User: The target is a bacterial cold shock domain-containing protein, with this sequence: MSGTNGTNGNHLKGRVKWFNDQKGFGFITRENSPDVFVHHSAIRMEGFRTLREGEEVQFELLESPKGLQAVNVSRPD

The starting design is a 75-residue minibinder: SLNLAGVSRSFIRAAARFLNEQGQGFSEEVESEEDLFILVMQAYYFYKERPERAAEFLSPENIRELKRLYDRMPQ

Predicted starting complex, target first:
Amino acid sequence: MSGTNGTNGNHLKGRVKWFNDQKGFGFITRENSPDVFVHHSAIRMEGFRTLREGEEVQFELLESPKGLQAVNVSRPD
Amino acid sequence: SLNLAGVSRSFIRAAARFLNEQGQGFSEEVESEEDLFILVMQAYYFYKERPERAAEFLSPENIRELKRLYDRMPQ
């Protein structure tokens, strides 16, 4: 089958456990998975790039020698 | 910015080992101030979440250094 519709996002979902606005970073938690670091520069939202504790987000997981990082972080919907 | 040259190698190794116990896959060879920034932020977060587990990896001196570096983090 050669009909490719492009990549559907394998976006992960999690909840913001903590976010420090002054330092510009936080953590996203998921069930049965390690917490994931998020820097404010990875947030894809217009306006003020910040997250609220308890907020559901979607993101892509980057595994690197710098640990787990969330990239392309946005709100669901 | 943090100055990588002013940070103990033993602290970096201990913190990275703690982070790996937390499932992060962090390199023990920190080669840039950017990597040090991430190491400190993650180590501080997980230390606050699991202080008794952190104490199995970080000496009291390591914890003091972690807090000092965290307080000096730029915005």

How does it sit on the target?

Reply: Every structure and binding outcome here is predicted from computed complexes, not measured. The binder's second helix lays Met41, Gln42, Tyr45 and Phe46 across an aromatic patch on the target's strands, formed by Trp18, Phe25, Phe27 and Phe37. A binder loop carrying Gln24, Phe26 and Ser27 pairs its backbone with target Pro65 and Leu68. The binder's fourth helix and tail lie around target Lys23.

User: Trial 1 is Tyr45→His + Glu49→Gln. What happens?

Reply: On the second helix, Tyr45 rests against target Trp18, Phe27 and Asp35, hydrogen bonding to the last, while Glu49 forms a salt bridge with target Lys17. Predicted binding is essentially unchanged, so the start remains the working design. His45 keeps both aromatic neighbours and hydrogen bonds to target Trp18 and Asp35, and Gln49 also bonds to that aspartate. Another polar ring can apparently stand in for tyrosine.

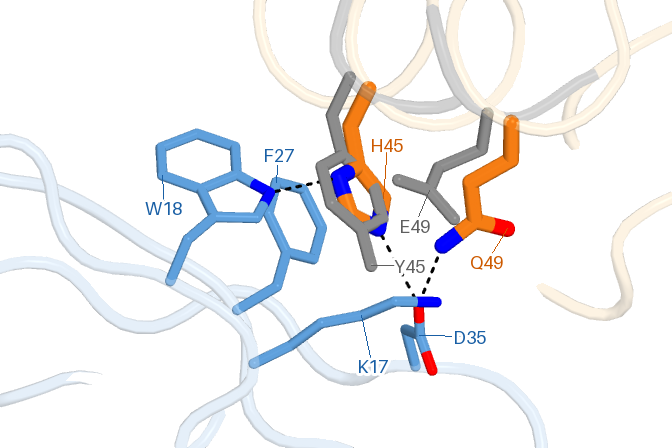
Tyr45→His + Glu49→Gln beside target Lys17, Trp18, Phe27 and Asp35, with old side chains gray, new ones orange and target residues blue. These views use one predicted model apiece and draw its polar contacts as dashes; the text follows the consensus of the predictions, so the two can differ.

User: And trial 2, Gly23→Glu + Tyr45→Phe?

Reply: Loop residue Gly23 only grazes target Pro34 and Leu68, and Tyr45 hydrogen bonds to target Asp35. The modelled interaction gets weaker, and the pair is dropped. Glu23 meets target Pro34 and Phe45 lies against target Lys17, Trp18 and Phe27, but the bond to the aspartate is gone. The missing hydroxyl may matter, though binder Gln24 also loses contacts with target Leu68.

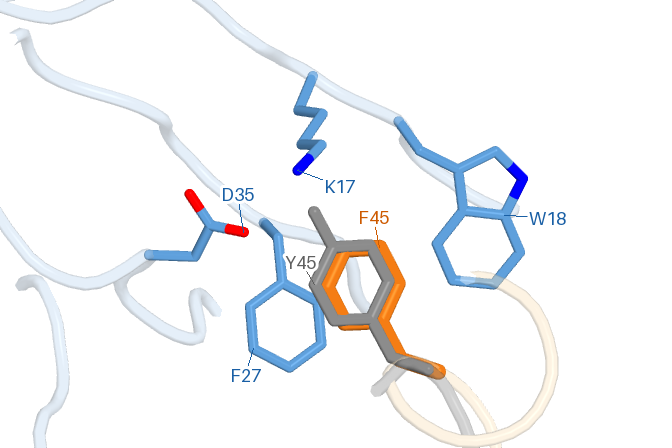
Tyr45→Phe beside target Lys17, Trp18, Phe27 and Asp35.

User: What does Ile38→Val + Gln42→Met do in trial 3?

Reply: Both are in the second helix, Ile38 against target Lys66 and Gln42 against target Phe27 and Phe37. Predicted binding is improved, and this becomes the working design. Val38 makes little contact, while Met42 keeps both rings and adds target Gly67. A nonpolar side chain probably suits this aromatic surface better than an amide, although neither substitution is tested alone.

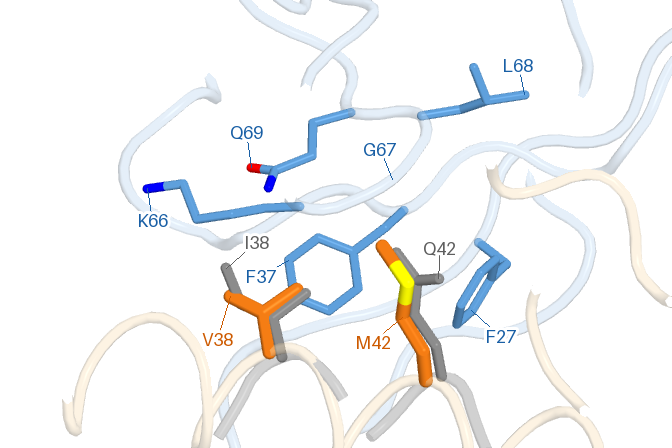
Ile38→Val + Gln42→Met near target Phe27, Phe37, Lys66 and Gly67.

User: Trial 4 is Gln24→Arg + Glu34→Asn. How does it fare?

Reply: From the loop, Gln24 hydrogen bonds to the backbone of target Asp35 and Leu68. Glu34, in the second helix, pairs with target Lys66. The variant is far less likely to bind, by the model, and is discarded. It has no reliable placement on the target, so contacts cannot explain the result, though losing those polar anchors is a plausible cause.

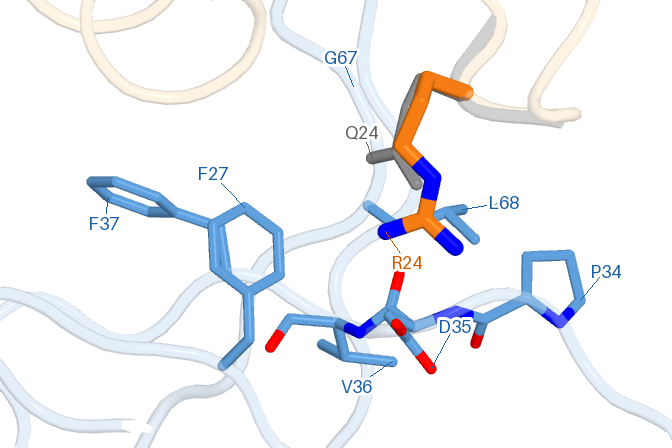
Gln24→Arg laid onto the earlier design's pose, near target Pro34, Asp35 and Leu68.

User: What about Tyr70→Glu + Met73→Gln in trial 5?

Reply: Tyr70, in the fourth helix, covers target Lys23 and Phe25 and hydrogen bonds to target Asn20. Its backbone and that of tail residue Met73 also bond to the lysine. The predicted effect is negative, so neither substitution stays. Both new residues merely brush target Lys23, and binder Met41 loses target Phe37. A nearby opposite charge seems a poor replacement for packing and hydrogen bonds.

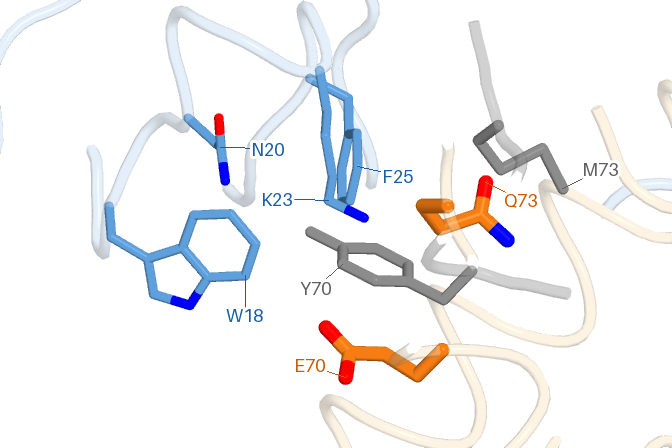
Tyr70→Glu + Met73→Gln beside target Asn20, Lys23 and Phe25.

User: And trial 6, Glu34→Phe + Phe46→Pro?

Reply: Glu34 pairs with target Lys66, and Phe46, further along the same helix, touches target Phe27 and Asp35. This is expected to reduce affinity sharply, and the working design stands. No dependable bound arrangement emerges. Proline lacks the backbone hydrogen that a helix relies on and may distort this one, but the salt bridge is removed too.

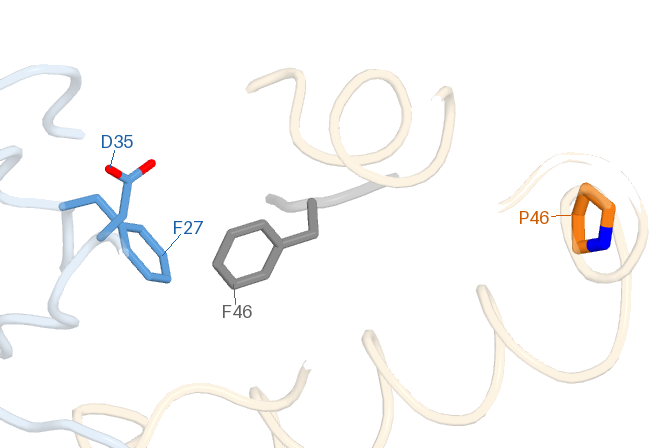
Phe46→Pro laid onto the earlier design's pose, near target Phe27 and Asp35.

User: Trial 7 combines Tyr45→Phe + Gln75→Glu. What follows?

Reply: Tyr45 links the aromatic patch to target Asp35, while terminal Gln75 scarcely reaches target Gln22 and Lys23. Predicted binding is greatly reduced, and the pair is set aside. Glu75 settles against target Gln22, and Phe45 again keeps the ring contacts without the hydrogen bond. Two setbacks sharing phenylalanine suggest that the hydroxyl matters, without isolating it.

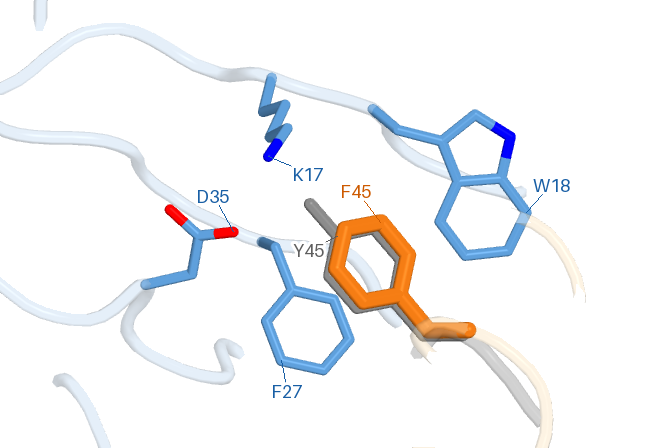
Tyr45→Phe among target Lys17, Trp18, Phe27 and Asp35.

User: How about trial 8, Gly23→Ser + Pro74→Asp?

Reply: Both loop residues make only glancing contact, Gly23 with target Pro34 and Leu68, and Pro74 with target Lys23. The modelled interaction gets stronger, and both substitutions join the working design. Ser23 rests on target Pro34 and Asp74 forms a salt bridge with target Lys23. Either gain could outweigh binder Met41 losing touch with target Phe37.

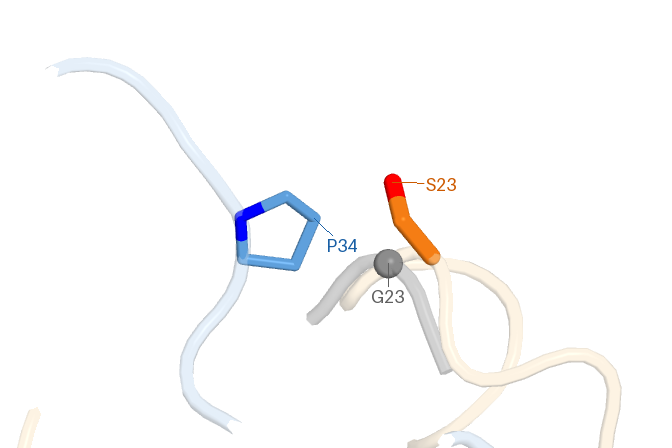
Gly23→Ser beside target Pro34.

User: What comes of Met42→Arg + Glu49→Gln in trial 9?

Reply: Met42 lies on target Phe27, Phe37 and Gly67, and Glu49 pairs with target Lys17. The predicted effect is strongly negative, so both are left as they were. Arg42 keeps those neighbours and bonds to the backbone of target Lys66 and Leu68, but binder Gln24 loses contacts with that leucine. Gln49 trades the salt bridge for a hydrogen bond to target Asp35. Arginine may be competing with the binder's own loop.

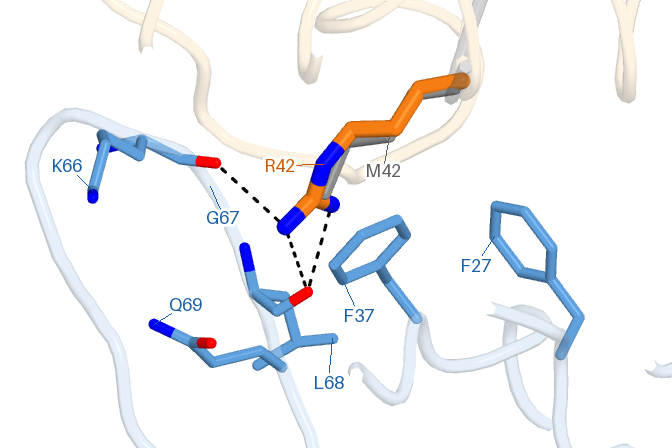
Met42→Arg near target Phe27, Phe37, Lys66 and Leu68.

User: And Met42→Arg + Asp74→Pro in trial 10?

Reply: Met42 sits on the aromatic patch, and Asp74 pairs with target Lys23. The modelled interaction gets much weaker, and nothing carries forward. Arg42 makes the same backbone bonds, and binder Gln24 again loses contacts with target Leu68. Pro74 gives up the salt bridge. The repeated pattern suggests that a long, charged residue fits position 42 poorly despite its extra hydrogen bonds.

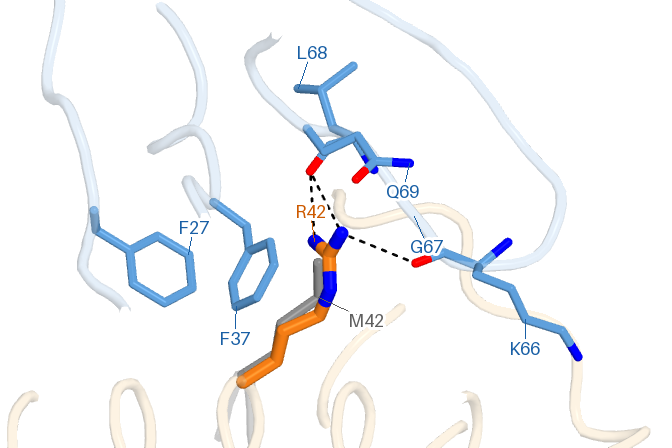
Met42→Arg beside target Phe27, Phe37, Gly67 and Leu68.

User: Trial 11 is Met41→Trp + Asp74→Leu. What is predicted?

Reply: Met41, in the second helix, touches target Lys23 and Phe25, and Asp74 pairs with that lysine. By the model, this variant is much less likely to bind, and it is dropped. Its position on the target is too uncertain to read contacts from. Tryptophan may be too bulky here, and leucine cannot form the salt bridge.

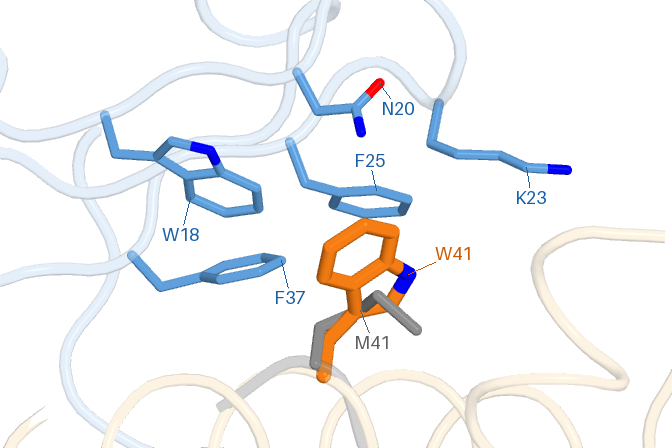
Met41→Trp near target Trp18, Lys23, Phe25 and Phe37.

User: What does trial 12, Gln24→Ala + Phe26→Met, do?

Reply: In the loop, Gln24 bonds to the backbone of target Asp35 and Leu68, and Phe26 leans on target Lys66. Predicted binding is steeply reduced, leaving the working design as it is. Met26 still touches the lysine, but Ala24 retains only its backbone pairing with target Leu68. Losing the glutamine's side-chain bonds is the likelier cause, though binder Met41 and Phe46 also shed contacts.

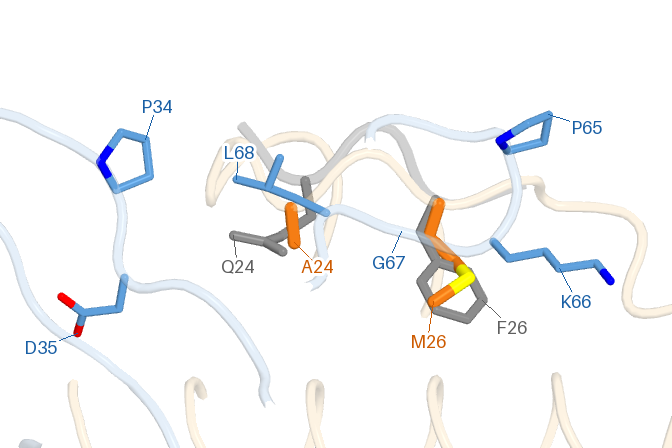
Gln24→Ala + Phe26→Met beside target Asp35, Lys66 and Leu68.

User: And trial 13, Phe26→Ser + Asp35→Glu?

Reply: Binder Phe26 and second-helix Asp35 both touch target Lys66, the aspartate also forming a salt bridge. The pair is expected to reduce affinity and is not kept. Ser26 bonds to the lysine's backbone, and Glu35 touches the lysine without the bridge. Binder Gln24 loses its backbone pairing and packing with target Leu68, so the loop's new hydrogen bonds may come at the expense of more useful ones.

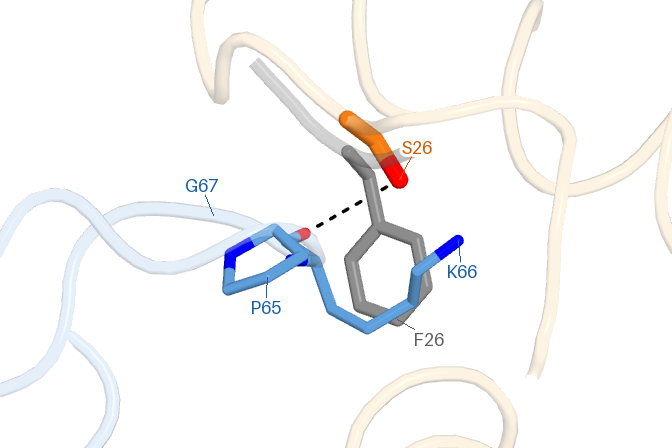
Phe26→Ser beside target Pro65, Lys66 and Gly67.

User: How does Met41→Ala + Met42→Ile fare in trial 14?

Reply: Met41 touches target Lys23 and Phe25, and Met42 touches target Phe27, Phe37 and Gly67. The predicted effect is positive, and both substitutions enter the working design. Ala41 meets target Phe25 and Phe37, while Ile42 holds target Phe27 and Phe37. Binder Phe26 and Met73 gain contacts, although binder Phe46 loses its own. Compact nonpolar side chains may let the helix seat more closely.

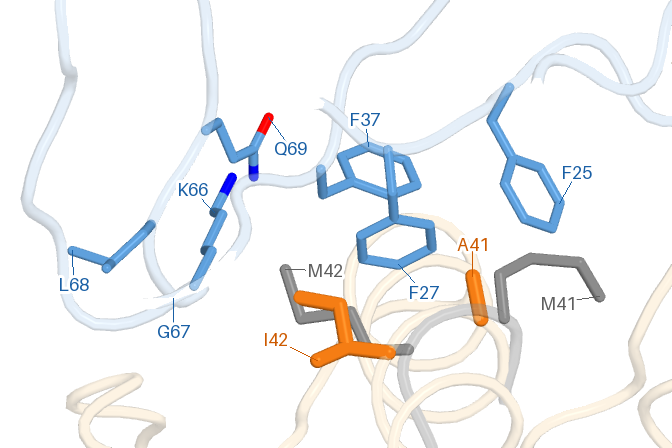
Met41→Ala + Met42→Ile beside target Phe25, Phe27 and Phe37.

User: What about trial 15, Gln24→His + Glu49→Lys?

Reply: Gln24 bonds to the backbone of target Asp35 and Leu68. Glu49 pairs with target Lys17 but lies near the like-charged target Asp35. Predicted binding is reduced, so the pair is discarded. Lys49 reverses the arrangement, pairing with the aspartate while approaching the lysine. His24 loses its hydrogen bonds to target Leu68, which may matter more than that charge trade.

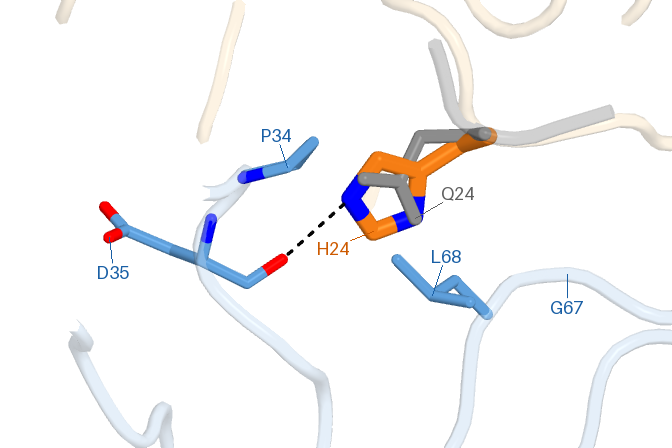
Gln24→His near target Pro34, Asp35, Gly67 and Leu68.

User: And trial 16, Ile42→Val + Tyr45→Ala?

Reply: Ile42 rests on target Phe27 and Phe37. Tyr45 now hydrogen bonds to target Lys17 and Asp35 while touching target Trp18 and Phe27. The modelled interaction gets far weaker, and neither substitution stays. Val42 keeps both rings, but Ala45 reaches only target Phe27, and binder Gln24 loses contacts with target Leu68. Removing the polar ring is probably the main cost.

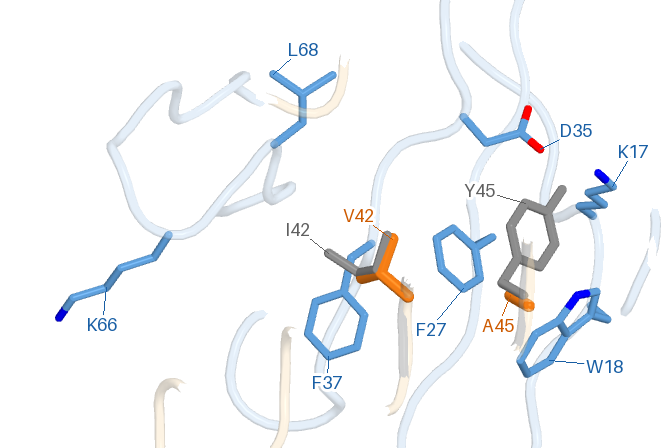
Ile42→Val + Tyr45→Ala near target Lys17, Trp18, Phe27, Asp35 and Phe37.

User: Which design is best overall, and what does this target want?

Reply: The best carries Gly23→Ser + Ile38→Val + Met41→Ala + Gln42→Ile + Pro74→Asp. Its predicted binding is greatly improved over the start, and its interface is modelled with confidence. Its sequence is: SLNLAGVSRSFIRAAARFLNEQSQGFSEEVESEEDLFVLVAIAYYFYKERPERAAEFLSPENIRELKRLYDRMDQ

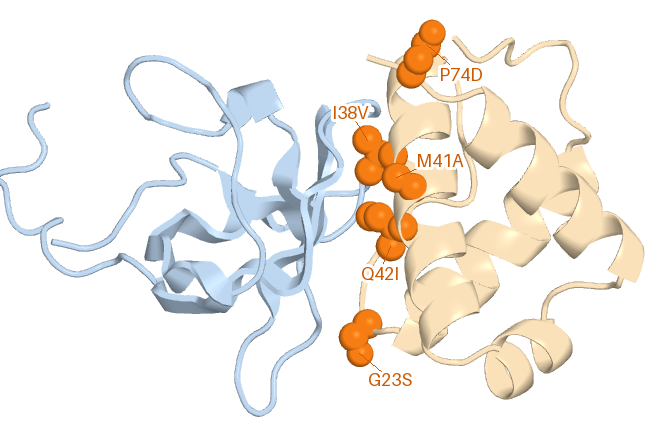
The whole final complex, with the target pale blue, the binder pale orange and side chains that differ from the start as orange spheres.

Because substitutions come in pairs, preferences at single positions are inferences. The predictions favor a helix that meets target Phe25, Phe27 and Phe37 with compact nonpolar residues, as binder Val38, Ala41 and Ile42 do. At binder position 45 they favor a ring that can both lie against target Trp18 and hydrogen bond to target Asp35, meaning tyrosine or perhaps histidine.

Around that core, they favor binder Gln24 bonding to the target backbone, binder Phe26 and Asp35 against target Lys66, and binder Tyr70 over target Lys23 and Phe25. Binder Ser23 and Asp74 help as a pair, although the latter's salt bridge is absent from the final model.

On the binder, the predictions argue against great bulk at 41, arginine at 42, phenylalanine or alanine at 45, proline within the second helix, and replacing Gln24. New hydrogen bonds appear to be a poor trade when they loosen that glutamine's hold on target Leu68.